# Nanobody replacements against a bacterial LexA family protein

Target, a bacterial LexA family protein: MAFGGCVRKMCWPDAYPAATYLVRIRGDSLRDLGILDGDIAVVDRSIEARQGQVVVAVVRGEFTAKVLMFEGGIPVLRAANADYPDIRLQPEEDLEVFGVVTSIVCRGLVAA

Starting nanobody, numbered sequentially: EVQLVESGGGLVQAGGSLRLSCVASGINLSPYGIAWYRQPPGNERDWVATIWSRLIVYADSVKGRFTVSRDNAKNTLYLQMNSLEPEDTATYYCWDIANDIWGQGTLVTVSS

Predicted structure:
Amino acid sequence: MAFGGCVRKMCWPDAYPAATYLVRIRGDSLRDLGILDGDIAVVDRSIEARQGQVVVAVVRGEFTAKVLMFEGGIPVLRAANADYPDIRLQPEEDLEVFGVVTSIVCRGLVAA
Amino acid sequence: EVQLVESGGGLVQAGGSLRLSCVASGINLSPYGIAWYRQPPGNERDWVATIWSRLIVYADSVKGRFTVSRDNAKNTLYLQMNSLEPEDTATYYCWDIANDIWGQGTLVTVSS
């Protein structure tokens, strides 16, 4: 989990479900989806992850936020940034999906 | 000695249901990569679904109609196929990705 501090919840919808977490985005691997360093991701741990969704996952002992894809039946964690390679799972590697990113709160809004 | 055996295929009318089984012998099914594939007559194999640990993901063409499950006590992977369409006609294979073992396939024919 990315904690240097949970930011205040900032959602114009209703109160988020009990399994919802706020996670600060580090880096720019999702830049082409408009997700930037310092943005706050709203992560829902109750949702079953599906292909094409942005997930927060643990792979090789590290948290990462990526687009979940499958190629030939094998999970691929894909960046939305050409500067980053895909993370391709080896057959014996575990992949833990922490949760699905359902919305993004801009960094500037958090500071208010 | 080590093999995967699919069963449960047959002829079914459009709109019908079938449940396929894939039983492993000589090894335990891998927890990190078991997939269903299908090969329509005269075509290449298509990915259907993957179980990777607790993650289950489906190809778009079968999402909402097919359900994968596993029973570790029986060393068996299941594919429940509902609302079958003629386009689902294929030989269905299970693949233990970590051990790179394929079953012999079971034929599903969906008539209109």

All structures and outcomes here are computed predictions, not measurements.

## Mutant 1

Q: The starting nanobody is the first parent. Its CDR2 residue L55 touches target L68, F70 and V97, and its CDR3 residue I97 touches target I74 and P91. Would it bind better or worse after L55→A and I97→N?

A: Far worse, by prediction, with no reliable docking. Both replacements remove hydrophobic surface, so neither can be blamed alone.

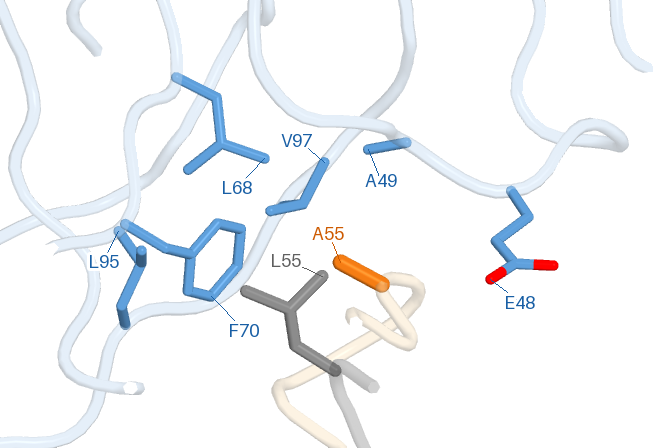
L55→A near target L68, F70 and V97, with the old side chain gray, the new one orange and target residues blue. In every panel, a dashed line is a polar contact in that particular model; only those that persist from model to model count as bonds in the text.

## Mutant 2

Q: Binder Y32, in CDR1, lies against target loop residues E92, E93 and D94, while binder I56 only grazes target A49. Do Y32→W and I56→V hurt binding?

A: No, predicted binding is essentially unchanged, and the parent stays. W32 touches target E92 and D94 and hydrogen-bonds to the E92 backbone, suggesting that another aromatic ring fits here.

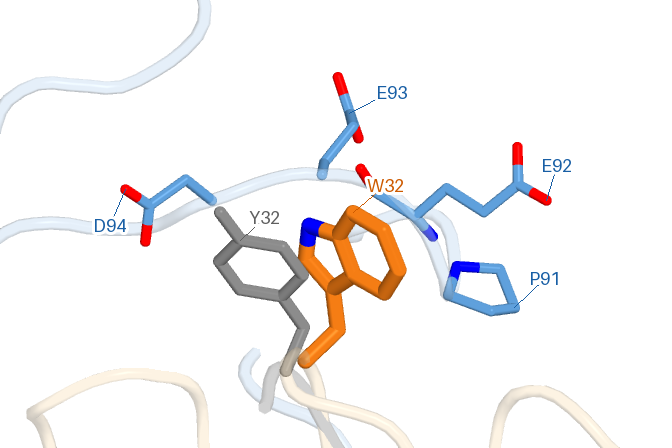
Y32→W beside target P91 through D94.

## Mutant 3

Q: Binder Y58, in CDR2, has no lasting contact with the target. Would Y58→S make a stronger or a weaker candidate?

A: Stronger, the prediction suggests, and this becomes the parent. S58 makes no lasting contact either, so the contacts leave the gain unexplained.

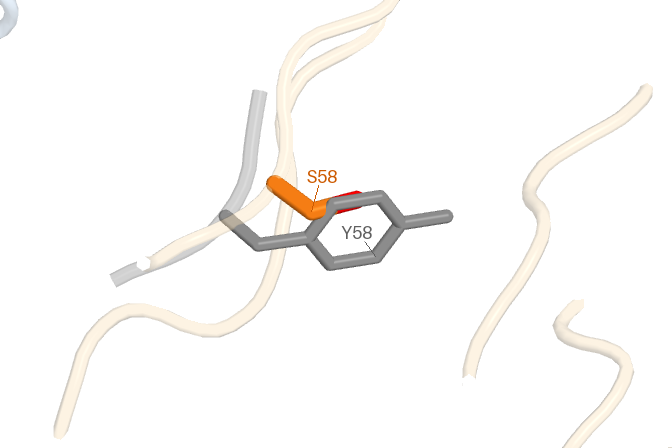
Y58→S, with no target residue close enough to draw.

## Mutant 4

Q: In CDR2, W52 rests on target I74, P75, L89, Q90 and P91 and hydrogen-bonds to the E93 backbone. Binder V57 touches target R50 and F70. How does a mutant with W52→Y and V57→F compare with the parent?

A: It is predicted to bind far more weakly, with no dependable pose. Shrinking one side chain while enlarging another may spoil the fit, though their effects cannot be separated here.

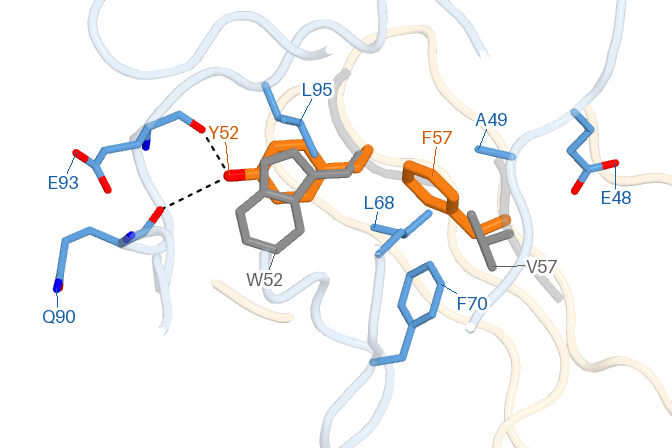
W52→Y and V57→F near target L68, F70, E93 and L95.

## Mutant 5

Q: Binder V57 contacts target R50 and F70. What does V57→F alone do to recognition of the target?

A: Predicted recognition suffers. F57 reaches target L68, F70 and L95, and binder L55 picks up target E96, but binder T50 loses target F70. The ring may crowd a patch that L55 already occupies.

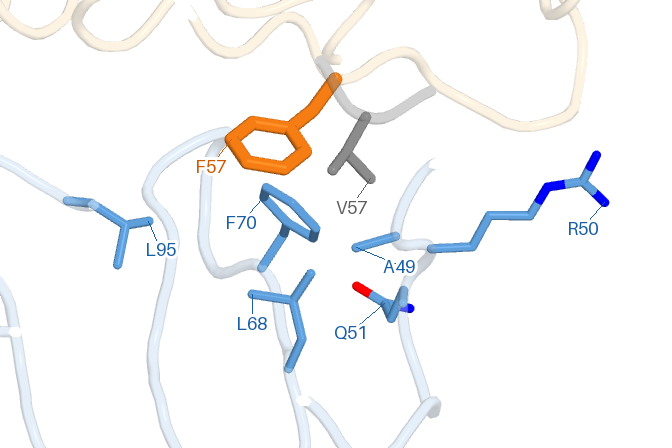
V57→F near target R50, L68, F70 and L95.

## Mutant 6

Q: Binder T50, in CDR2, touches target F70 and G73 and hydrogen-bonds to the G73 backbone. Binder W52 covers the patch around target I74, P75 and L89. Does combining T50→I with W52→E help or hurt?

A: It hurts predicted binding severely, and no convincing complex forms. Isoleucine lacks threonine's hydroxyl, and glutamate puts a charge on a largely nonpolar patch. Either could be responsible.

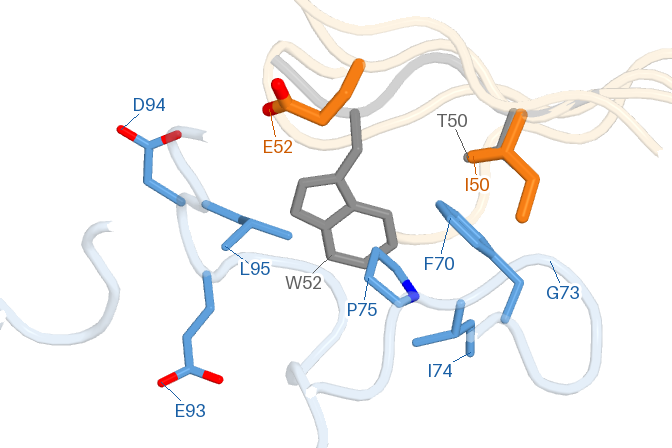
T50→I and W52→E laid onto the parent's pose, near target F70, G73, I74 and P75.

## Mutant 7

Q: Binder L55 sits against L68 and V97 on the target's strands. Would binding be better or worse after L55→N?

A: Far worse in the model, which gives no reliable pose. With only the small V57 nearby, leucine is probably needed to cover this hydrophobic surface.

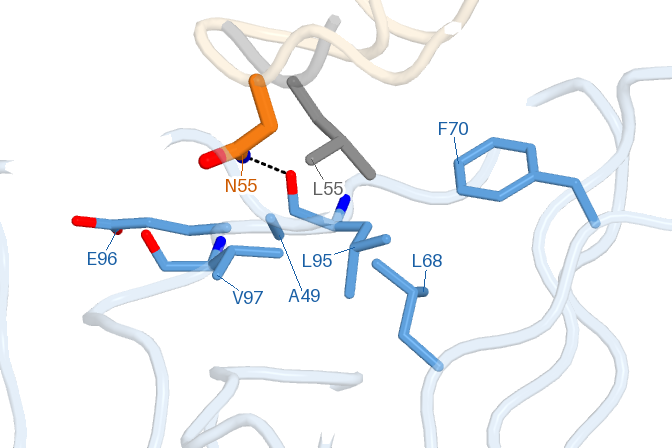
L55→N near target L68, F70 and V97.

## Mutant 8

Q: Binder S53, in CDR2, hydrogen-bonds to target D94. Does S53→H hurt binding?

A: Yes, it is predicted to. H53 touches target D94 without the hydrogen bond, and binder A98 loses target P91. The ring may be too bulky for this spot.

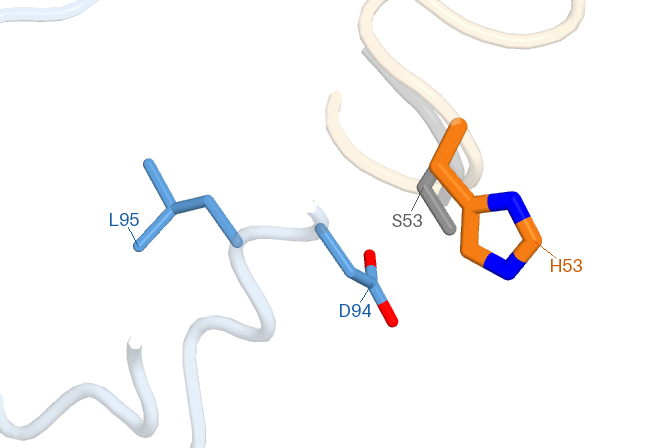
S53→H beside target D94 and L95.

## Mutant 9

Q: Given binder L55's contacts with target L68 and V97, would L55→Y make a stronger or a weaker candidate?

A: Weaker, by prediction. Y55 touches target L95 and V97 and hydrogen-bonds to the V97 backbone, but leaves L68. Binder W47 gains target G72, while binder T50 loses target F70. The new bond apparently cannot make up for the lost packing.

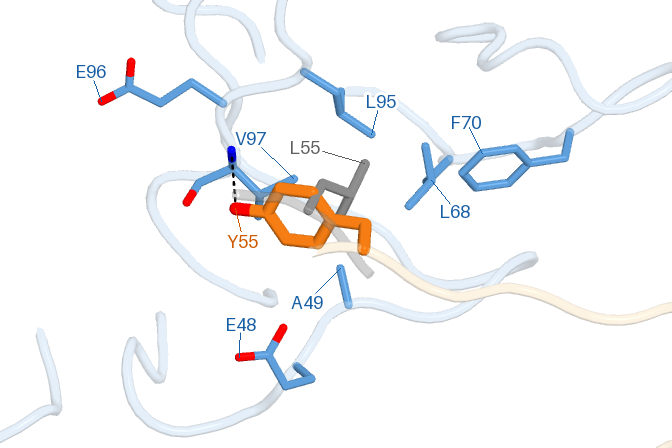
L55→Y near target L68, L95 and V97.

## Mutant 10

Q: Binder L55 touches target L68 and V97, and binder V57 touches target R50 and F70. How does a mutant with both L55→N and V57→F compare with the parent?

A: It is predicted to bind more tightly and becomes the parent, although each replacement alone was harmful. F57 covers target L68, F70, P75, L95 and V97, while N55 hydrogen-bonds to the backbone of target L95 and V97. Binder S58 gains hydrogen bonds to target E48, and binder K63 forms a salt bridge with it. Binder T50 loses target F70, and binder W52 loses target Q90.

The two positions seem to divide the work: phenylalanine takes over the hydrophobic patch, while asparagine makes room and pairs with the backbone.

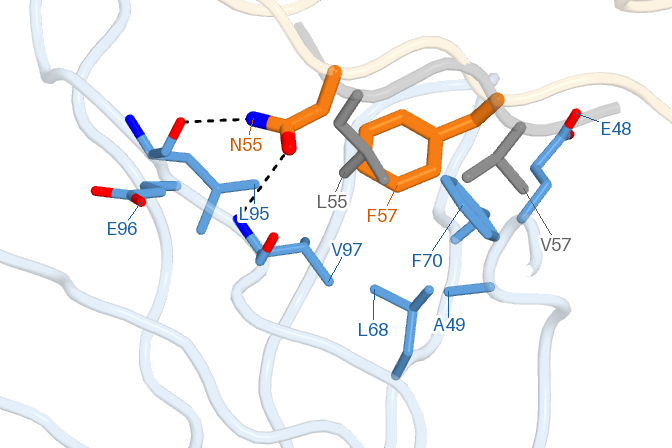
L55→N and V57→F near target L68, F70, L95 and V97.

## Mutant 11

Q: Binder W52 now touches target I74, P75, L89 and L95 and hydrogen-bonds to the E93 backbone. How does W52→Y affect recognition?

A: Recognition declines in the prediction. Y52 keeps the backbone bond and most of the packing but misses target I74. Tryptophan's broader ring probably fills the site better.

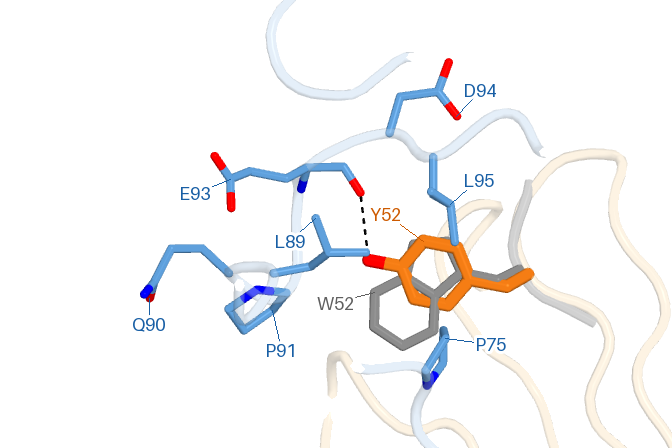
W52→Y near target P75, L89, E93 and L95.

## Mutant 12

Q: Binder Y32 lies along target E92 to D94, hydrogen-bonding to the E92 backbone, and binder S53 bonds to target D94. Does combining Y32→P with S53→H help or hurt?

A: It hurts predicted binding. P32 touches only target P91. H53 bonds to the backbone of target P91 and E93, and binder Y37 and W52 add contacts, but binder N55 loses target E96 and V97. S53→H was unfavorable in an earlier parent, so proline's share is uncertain.

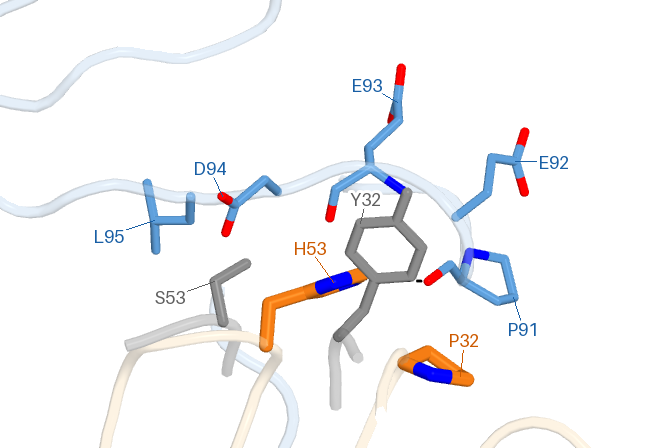
Y32→P and S53→H beside target P91 through L95.

## Mutant 13

Q: Binder Y32 lines the target's E92 to D94 loop and bonds to its backbone. Would binding be better or worse after Y32→F?

A: Neither; it is predicted to be similar, and the parent stays. F32 keeps the packing without the hydrogen bond, so the ring seems to matter more than the hydroxyl.

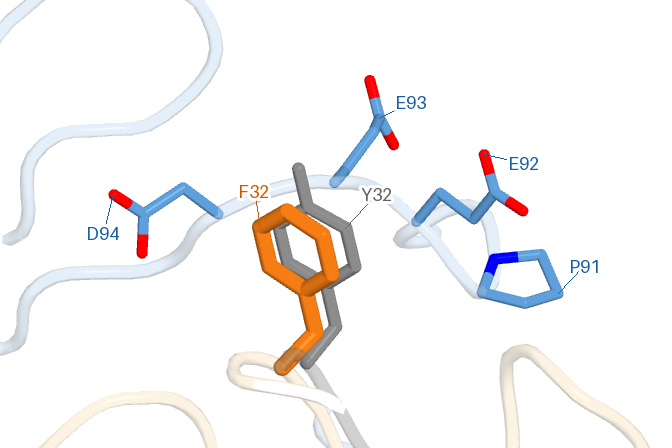
Y32→F beside target E92, E93 and D94.

## Mutant 14

Q: Binder S53 offers a hydrogen bond to target D94. Does S53→R hurt binding?

A: Yes, according to the prediction, even though R53 forms a salt bridge with target D94 and binder Y37 gains target G72. As with histidine, a larger side chain seems to fit less well than serine.

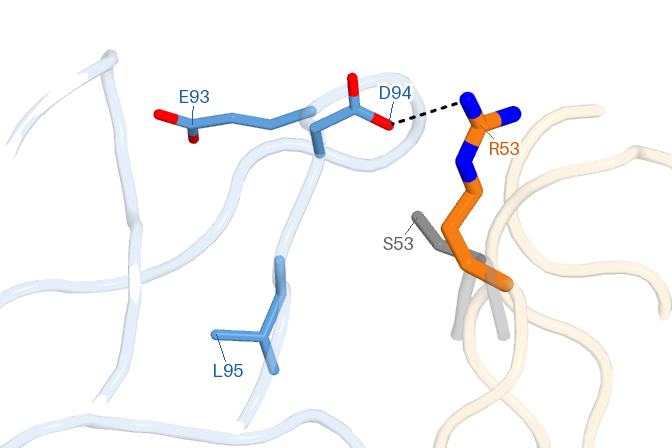
S53→R near target E93, D94 and L95.

## Mutant 15

Q: Binder Y32 rests against target E92, E93 and D94. Would Y32→E make a stronger or a weaker candidate?

A: Weaker, the model indicates. E32 touches only target E92. Losing the ring and bringing negative charge to an acidic loop probably both contribute.

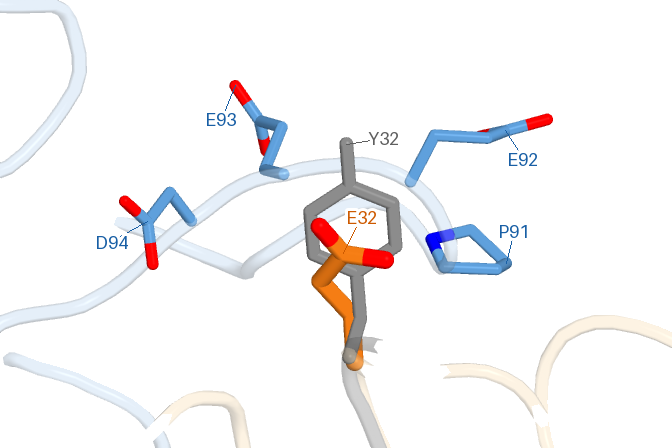
Y32→E beside target E92, E93 and D94.

## Mutant 16

Q: Binder I56, in CDR2, only brushes target E48. How does the I56→K mutant compare with the parent?

A: It is predicted to bind more tightly and becomes the parent. K56 also just brushes target E48. Binder S58 gains hydrogen bonds to target R50, while binder F57 loses target P75 and binder K63 loses its salt bridge to target E48. The benefit may be indirect, through a shift of CDR2.

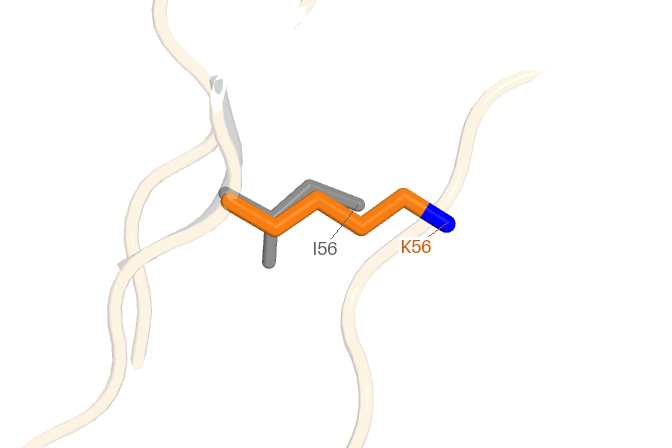
I56→K, with no target residue close enough to draw.

## What the target wants

The best design overall is mutant 16: EVQLVESGGGLVQAGGSLRLSCVASGINLSPYGIAWYRQPPGNERDWVATIWSRNKFSADSVKGRFTVSRDNAKNTLYLQMNSLEPEDTATYYCWDIANDIWGQGTLVTVSS

It carries L55→N, I56→K, V57→F and Y58→S, and is predicted to bind far better than the starting nanobody, with a confidently modelled interface.

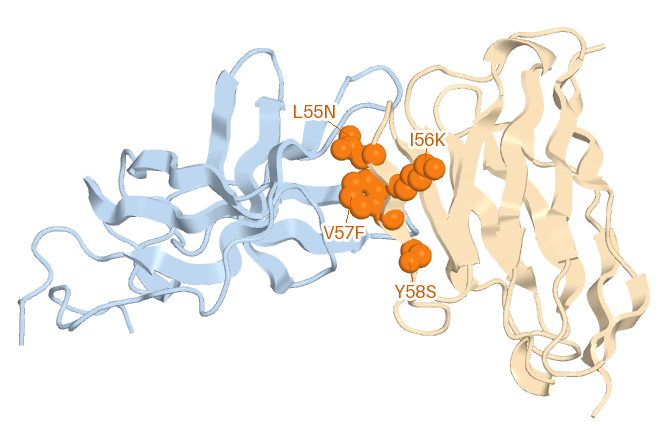
The final complex, with the target pale blue, the binder pale orange and side chains that differ from the start as orange spheres.

The predictions favor large aromatic side chains on the target's hydrophobic surface: binder W52 over target I74, P75, L89, P91 and L95, and binder F57 over target L68, F70, L95 and V97. F57 is favored together with N55, which bonds to the target backbone.

Along the target's acidic E92 to D94 loop, they favor an aromatic ring at binder position 32 and a small hydrogen-bonding serine at 53. Binder S58 bonds to target E48 and R50, and lysine is preferred to isoleucine at 56 despite scant contact. Binder Y37, W47 and T50 also hold the target's F70 to G73 stretch, and binder W95, I97 and A98 meet target I74 or P91, though none of these is tested alone.

The predictions argue against shrinking W52, enlarging S53, placing an acid at 32, or introducing either N55 or F57 without the other.